# Nanobody mutations against a helix-hairpin-helix protein

The target is a helix-hairpin-helix domain-containing protein from the Terrabacteria group.

Target sequence: MLVDLNTADAQALQRIRGVGPALAEAILAHRAENGPFSSVDELVQVKGIGAASLEKMRPHCYVGDGGAED

Starting nanobody (both chains are numbered sequentially): QVQLQESGGGLVQAGGSLRLSCAASGQTSGIRGIGWFRQAPGKEREFVALIRLRSGKTYYADSVQGRFTISRDNAETTVYLQMNSLKPEDTAVYYCAARVKELDSGVPRWKYWGQGTQVTVSS

A model of the two together, with the target as the first chain:
């Protein structure tokens, strides 16, 4: 089941492969500081997520309501 | 280069209203969205509101949903933040920012920032 980056809480974010409590908190902090994710690619801007981690995470998440760019 | 200039900050009593303006100038063709952020003393900067310039879609932080409205002037690159039902916890420096898509990464970034305008809500 895919995780929506813009609505998931810390527990739901941890269902993403490679996301523990620290990364879940970092994702939530990014969302609070920068607004909704526009794309899954934006995850590379989160502290602790690089290109390799993003590629492992990509199959497990998506950007739903509030974030998709036109 | 893009320059952003905020205006409209000030002192207001709780329950009151205030309207902030953000005027964008320069090479504005690459801007995808305009947003408002705020930072209170000792706290992290937080997202407040965003308007996407092509679609006009708007997004709000939960803390301001229903009280704040972001809008724009269709003829100009001026964006407004109407703040109603203000609370002391809304006290902060408010910044407008412009979101662009970086060519080398393809990832949107808040690249251009205004200098900020103080909003103080007294009880």
């Amino acid at each position: 089941m895919l995780v929506d980056l813009n609505t998931a809480d810390a527990q739901a974010l941890q269902r993403i492969r490679g996301v523990g409590p620290a990364l879940a908190e970092a994702i939530l902090a990014h969302r609070a500081e920068n607004g909704p994710f526009s794309s899954v690619d934006e995850l590379v801007q989160v502290k602790g997520i690089g290109a390799a981690s993003l590629e492992k995470m990509r199959p497990h998440c998506y950007v739903g309501d509030g974030g998709a760019e036109d | 280069q893009v320059q952003l200039q905020e205006s409209g900050g000030g002192l207001v009593q709780a329950g009151g209203s205030l309207r902030l303006s953000c005027a964008a100038s320069g090479q504005t063709s690459g801007i995808r969205g305009i947003g408002w952020f705020r930072q209170a003393p000792g706290k992290e900067r937080e997202f407040v509101a965003l308007i996407r310039l092509r679609s006009g879609k708007t997004y709000y932080a939960d803390s301001v949903q229903g009280r704040f409205t972001i809008s724009r002037d269709n003829a100009e690159t001026t964006v407004y933040l109407q703040m109603n039902s203000l609370k002391p916890e809304d006290t902060a420096v408010y910044y407008c920012a412009a979101r662009v898509k970086e060519l080398d990464s393809g990832v949107p970034r808040w690249k251009y920032w205004g200098q900020g305008t103080q909003v103080t809500v007294s009880s």

Every structure and outcome here is a computer prediction, with no laboratory measurement behind it.

## 1. Arg52Ser + Tyr59Lys

Judged against the starting design, our first incumbent, this variant's predicted hold is neither firmer nor looser. In CDR2, Arg52 only grazes the target's Ser38 and Gly66–Asp70 tail, so serine has little to lose. Lys59 rests against target Pro36 and Gly66 as the tyrosine does, plausibly using its hydrocarbon stem. Neither mutation is kept.

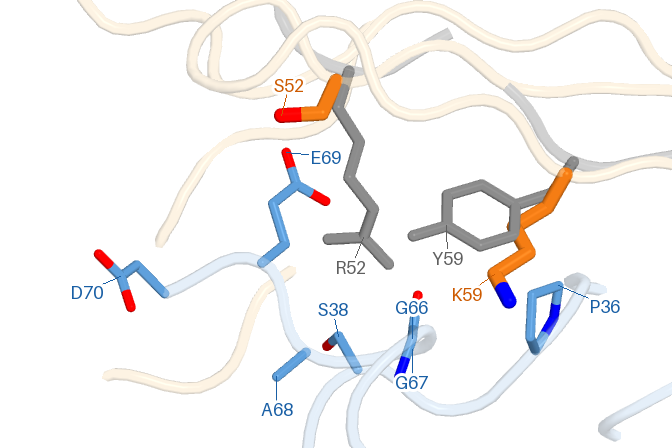
Arg52Ser + Tyr59Lys near target Pro36, Ser38 and Gly66–Asp70, with old side chains gray, new ones orange and target residues blue. Throughout, dashed lines are the polar contacts of just the one model drawn; the description keeps to bonds found in a majority of the models.

## 2. Arg54Tyr

With Arg54Tyr, predicted affinity roughly matches the incumbent's. This CDR2 arginine merely brushes target Asp70, and tyrosine makes no lasting contact, so the positive charge seems dispensable. The incumbent stays.

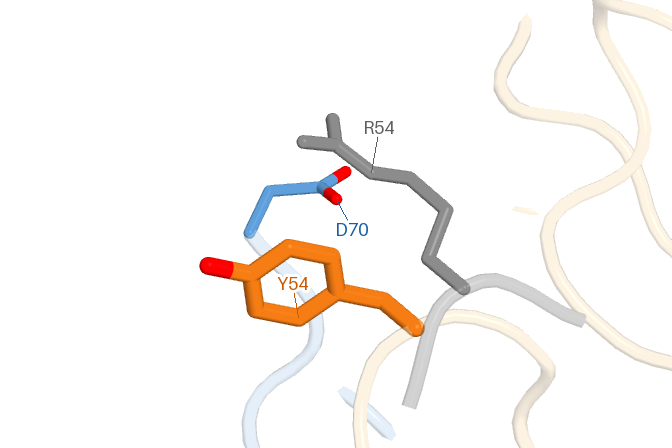
Arg54Tyr with target Asp70.

## 3. Arg99Trp + Val107His + Pro108Ser

Following these CDR3 mutations, the modelled complex is less stable. In the incumbent, Arg99 hydrogen-bonds to target Ser38 and forms a salt bridge with Glu42. Val107 lies against target Asp41, Glu42 and Gln45, and the Pro108 backbone bonds to that glutamine. The rejected variant cannot be placed reliably, and the blame cannot be divided.

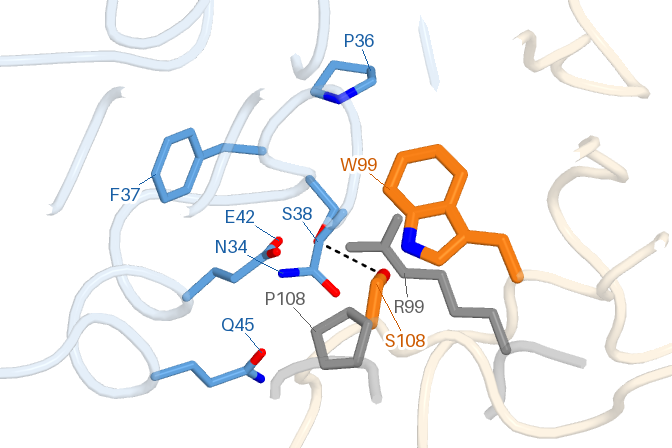
Arg99Trp and Pro108Ser amid target Ser38, Glu42 and Gln45.

## 4. Ser55Lys + Arg109Leu

Introduce this pair and you get a predicted decline in binding. Position 55 in CDR2 has no lasting contact either way. In CDR3, Arg109 skims target Gln45, whereas leucine settles against Asn34 and Glu42. Binder Val107 loses its packing with target Asp41 and Glu42, and new hydrogen bonds from binder residues 57 and 107 apparently fail to compensate. The pair is dropped.

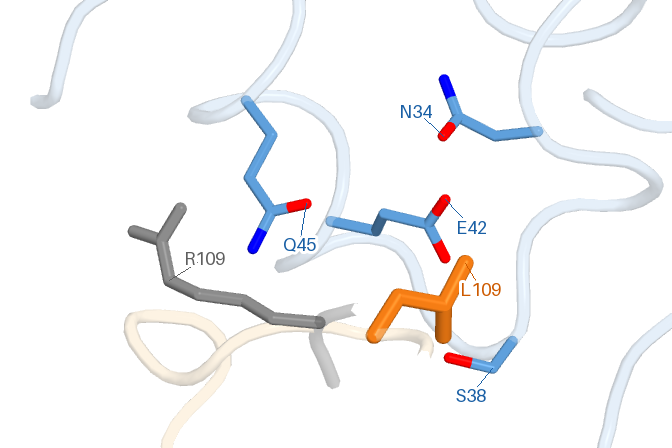
Arg109Leu near target Asn34, Glu42 and Gln45.

## 5. Arg109Tyr

What Arg109Tyr does is leave predicted binding about where it was. Both side chains just brush target Gln45. Losing this charge therefore seems an unlikely explanation, by itself, for the previous decline. The incumbent stands.

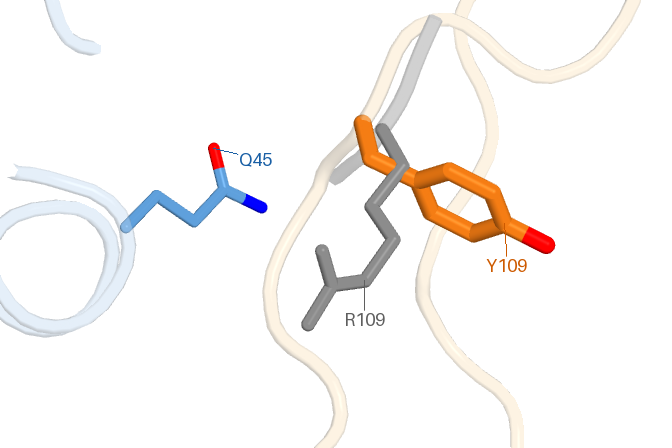
Arg109Tyr with target Gln45.

## 6. Arg99Tyr

Benchmarked against the incumbent, Arg99Tyr ranks lower for predicted binding and is discarded. Tyrosine cannot reproduce arginine's salt bridge to target Glu42, and the variant finds no dependable placement. With only one mutation involved, we can infer that an uncharged, bulky ring suits this position poorly.

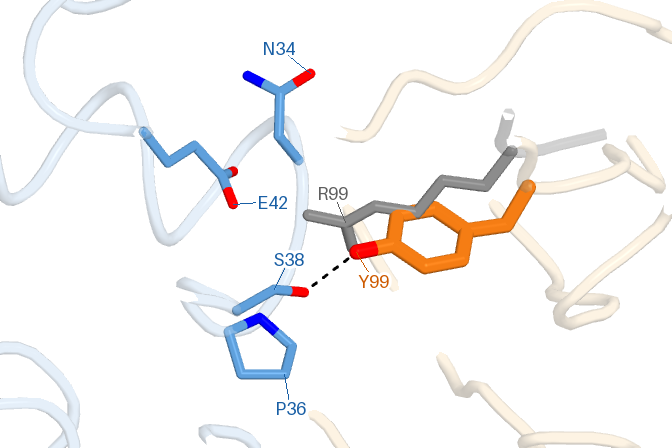
Arg99Tyr among target Asn34, Pro36, Ser38 and Glu42.

## 7. Arg54Glu + Arg99Tyr

This variant's predicted hold is far looser than the incumbent's. Its placement is uncertain, and it is rejected. The fall exceeds that of Arg99Tyr alone, implicating Arg54Glu. Since neutral tyrosine is tolerated at 54, the likely trouble is a negative charge near the target's acidic Glu69 and Asp70.

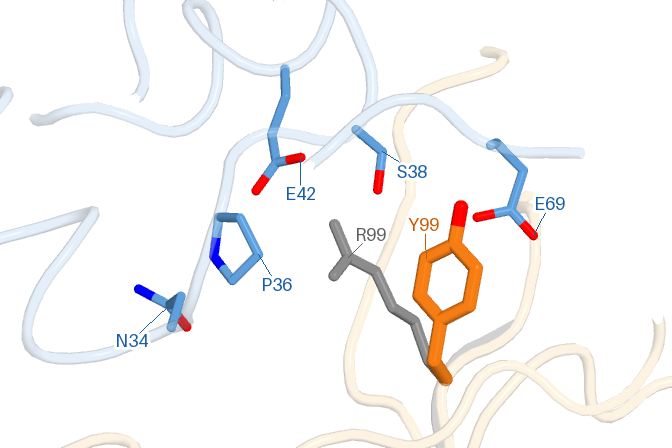
Arg99Tyr near target Ser38 and Glu42, with the variant laid onto the earlier design's pose.

## 8. Val107Ser + Trp110Gln

Predicted affinity decreases with this CDR3 pair, so the incumbent remains. Serine shrinks the side chain facing target Asp41, Glu42 and Gln45, while glutamine replaces the indole that hydrogen-bonds to the backbone of target Asn34. The variant's placement is too uncertain to reveal new contacts.

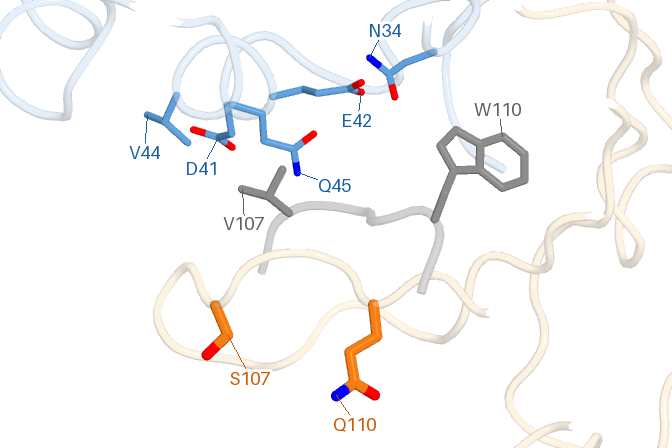
Val107Ser + Trp110Gln near target Asn34, Asp41, Glu42 and Gln45, with the variant laid onto the earlier design's pose.

## 9. Val107Ser

Following Val107Ser alone, the modelled complex is more stable, and this becomes the incumbent. The contacts hardly explain it. Serine only grazes target Gln45, and binder Arg99 loses its bonds to target Ser38 and Glu42, although binder Ser105 now meets Asp41. The result does point to Trp110Gln as the harmful half of the previous pair.

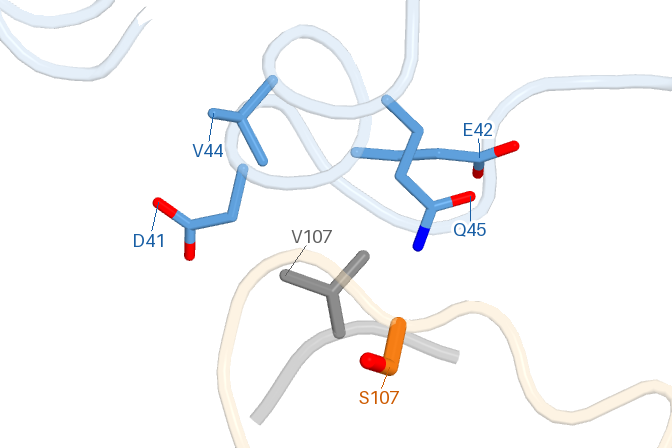
Val107Ser beside target Asp41, Glu42, Val44 and Gln45.

## 10. Leu50Glu + Arg52Gln + Arg54His

Make these CDR2 mutations and predicted binding declines steeply, leaving no reliable placement. In the incumbent, Leu50 covers target Pro36, Arg52 bonds to the Ala68 backbone and Arg54 leans on Asp70. Removing two arginines and adding a carboxylate plausibly clashes with an acidic target, though no single mutation can be blamed. None is kept.

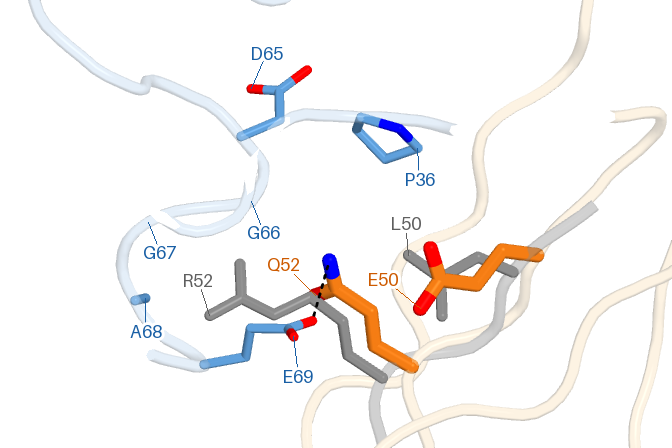
Leu50Glu and Arg52Gln near target Pro36 and Asp65–Glu69.

## 11. Ser55Met + Arg99His

This pair leaves predicted binding essentially unchanged and is not adopted. Position 55 stays out of steady contact. Arg99, now bonded to the backbone of target Gly66 and Gly67, gives way to a histidine that skims Ser38 and Glu69. Binder Arg109 picks up target Glu42 and the Pro36 backbone, which may offset the loss.

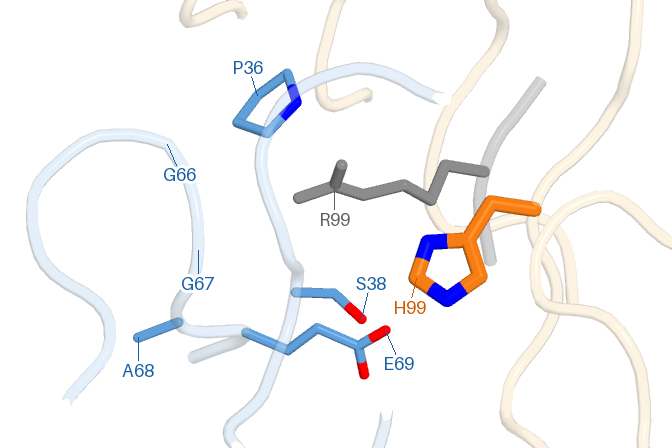
Arg99His near target Pro36, Ser38 and Gly66–Glu69.

## 12. Leu53His + Ser55His + Tyr59His

This CDR2 variant ranks level with the incumbent for predicted binding and does not replace it. Positions 53 and 55 make no lasting contact before or after. His59 keeps tyrosine's contacts with target Pro36 and Gly66 but misses Asp65, while binder Arg52 gains a bond to the Gly66 backbone. A smaller ring seems adequate here.

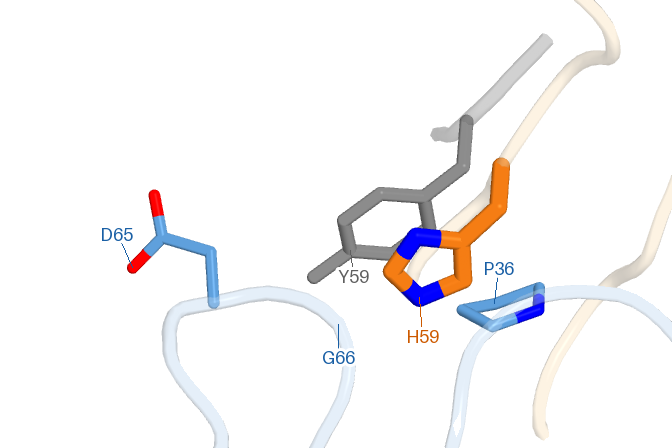
Tyr59His with target Pro36, Asp65 and Gly66.

## 13. Leu53Ile

The predicted hold is much the same with Leu53Ile. Leucine makes no steady contact, and isoleucine only grazes target Asp70. Binder Arg109 gains bonds to target Asn34, Pro36 and Glu42, a reminder that extra modelled contacts need not bring an advantage. The incumbent is retained.

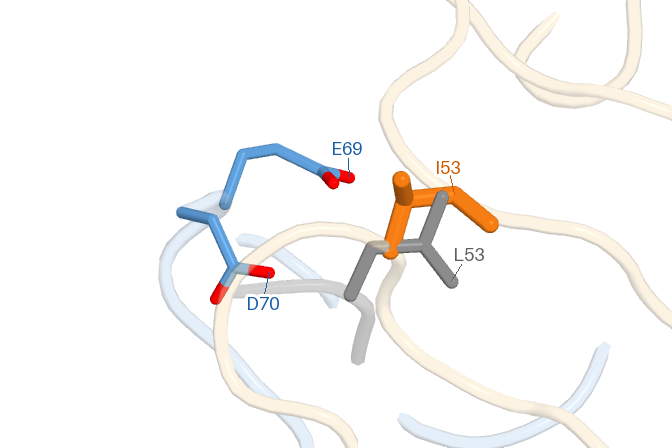
Leu53Ile near target Glu69 and Asp70.

## 14. Arg52Tyr + Ser107Leu

Predicted affinity increases, and both mutations enter the incumbent. Where Arg52 bonds to the target's Ala68 backbone, tyrosine bonds to the Gly67 backbone and lies against Glu69. Leu107 turns serine's glancing contact into packing with target Asp41, Val44 and Gln45.

Binder Arg99 also regains target Glu42 and bonds to the Pro36 backbone, and binder Arg32 pairs with Glu69, though binder Lys57 and Ser105 lose contacts. Either mutation, or both, could be responsible.

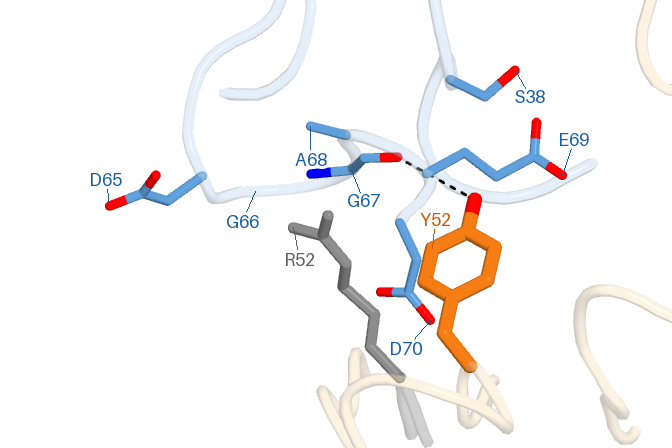
Arg52Tyr near target Ser38 and Asp65–Asp70.

## 15. Tyr52Arg + Glu102Asp

With this pair, the modelled complex is less stable, so the incumbent stays. Arginine bonds to the backbone of target Asp65 and Ala68 but lacks the ring's packing on Glu69, and binder Arg99 trades target Pro36 for Ser38. Position 102 in CDR3 makes no steady contact either way, which suggests, without proving, that Tyr52 matters.

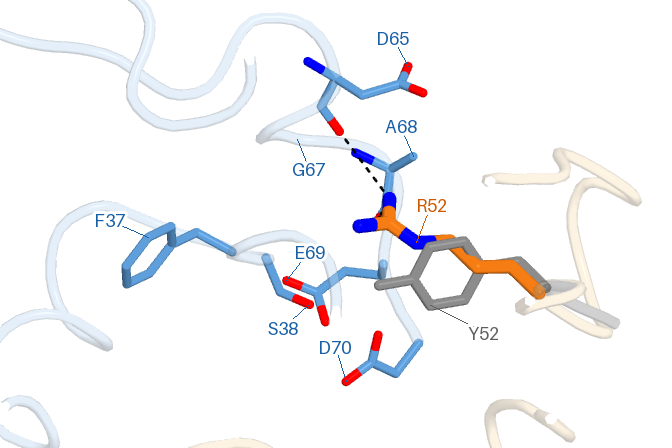
Tyr52Arg near target Asp65 and Gly67–Asp70.

## 16. Gly30Ile + Lys101Arg + Pro108Leu

Introduce these three and predicted binding improves, so all are carried forward. Position 30 in CDR1 has no lasting contact. In CDR3, Lys101 only brushes target Glu69, whereas arginine forms a salt bridge with Asp70. Leu108 gives up proline's contacts with target Glu42 and Gln45 to rest on Ser38. Binder Tyr52 adds packing with target Gly67, while binder Arg32 loses Glu69. The credit cannot be separated.

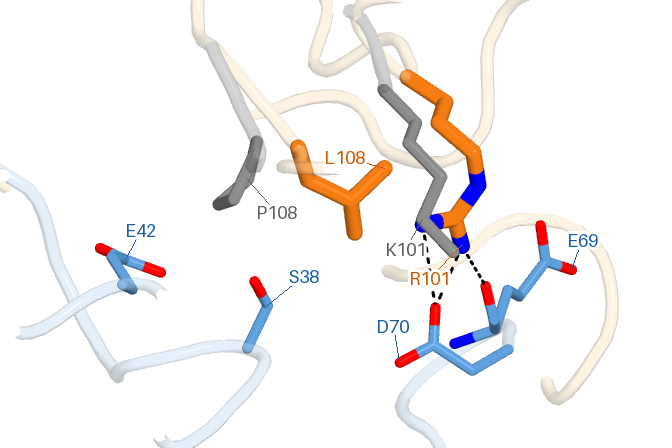
Lys101Arg and Pro108Leu with target Ser38, Glu42, Glu69 and Asp70.

## 17. Ser55Asn + Leu107Gln

These mutations leave predicted binding about as it was and are not retained. Asn55 turns serine's faint contact with target Glu69 into a hydrogen bond. Gln107 keeps leucine's contact with target Asp41 and bonds to its backbone and to Gln45. Polar groups must shed water to pair up, which may explain the lack of gain.

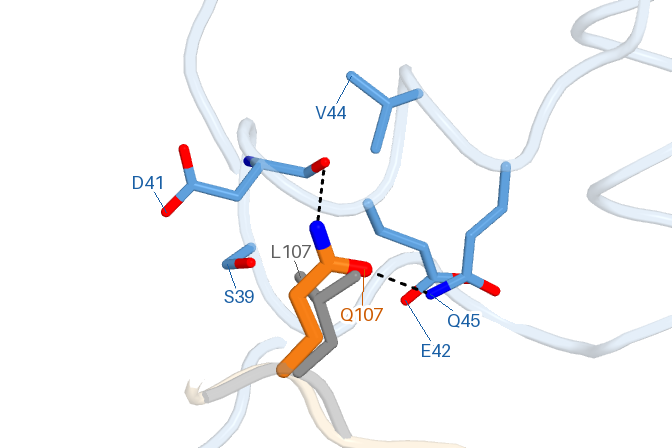
Leu107Gln among target Ser39, Asp41, Glu42, Val44 and Gln45.

## 18. Ser105Thr + Lys111Leu

This variant ranks higher for predicted binding and becomes the incumbent. Neither CDR3 position touches the target steadily before or after, and the only new contact is a hydrogen bond from binder Ser55 to target Glu69. A change in loop shape is possible, but the contacts leave the cause open.

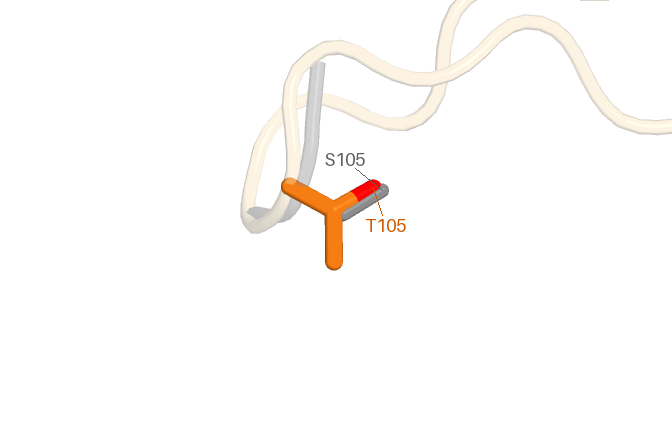
Ser105Thr, with no target residue close enough to draw.

## 19. Tyr59Asn + Leu107Met + Leu108Gln

The predicted hold is far looser, and the variant is rejected. Asn59 keeps target Pro36 but loses tyrosine's packing with Asp65 and Gly66 and its bond to the Gly66 backbone. Met107 meets target Asp41 as leucine does, while Gln108 keeps Ser38, adding a backbone bond, but loses Ala68. Binder Tyr52 and Ser55 also lose hydrogen bonds. Since lysine and histidine at 59 both reach Gly66, asparagine may be too short, though the other mutations could contribute.

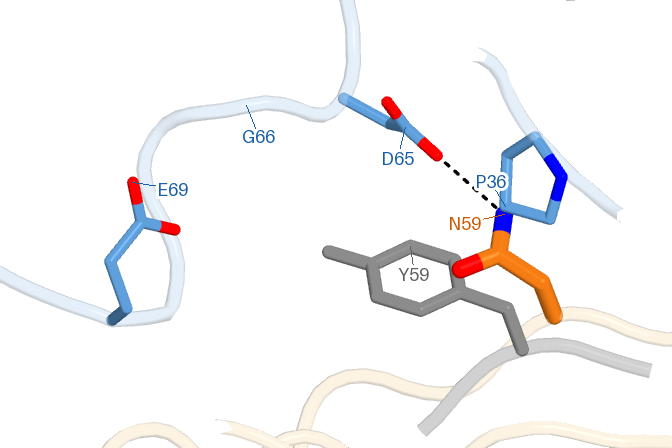
Tyr59Asn with target Pro36, Asp65, Gly66 and Glu69.

## What the predictions favor

The best design is variant 18, predicted to bind far better than the start through a confidently modelled interface. It carries Gly30Ile + Arg52Tyr + Lys101Arg + Ser105Thr + Val107Leu + Pro108Leu + Lys111Leu.

Final sequence: QVQLQESGGGLVQAGGSLRLSCAASGQTSIIRGIGWFRQAPGKEREFVALIYLRSGKTYYADSVQGRFTISRDNAETTVYLQMNSLKPEDTAVYYCAARVRELDTGLLRWLYWGQGTQVTVSS

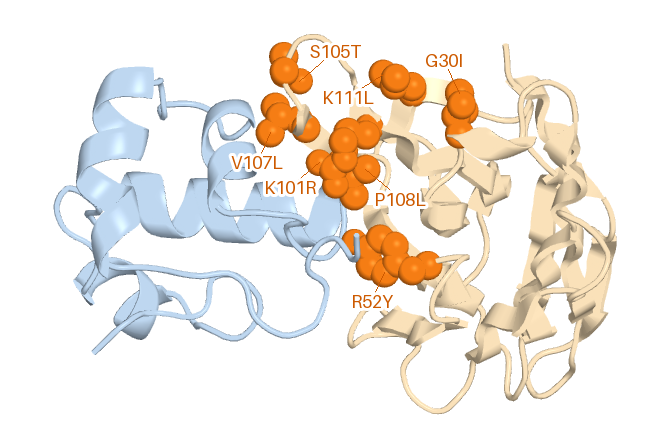
The final complex, with the target pale blue, the binder pale orange and side chains that differ from the start as orange spheres.

The predictions favor aromatic and nonpolar cover for the target's Ala32–Pro36 stretch, supplied by binder Phe37, Phe47 and Leu50, with Phe47 and Trp110 also bonding to its backbone. The framework phenylalanines were never varied. Along the target's glycine-rich tail, binder Tyr52 and Tyr59 offer both flat surfaces and hydrogen bonds.

The target's acids are met by binder arginines: Arg99 at Glu42, and Arg32 and Arg101 at Asp70. Binder Leu108 covers target Ser38 and Ala68, while position 107, beside Asp41, appears to accept polar or nonpolar side chains.

The predictions discourage tyrosine at binder position 99, acidic residues at 54 and possibly 50, and probably glutamine at 110 or asparagine at 59.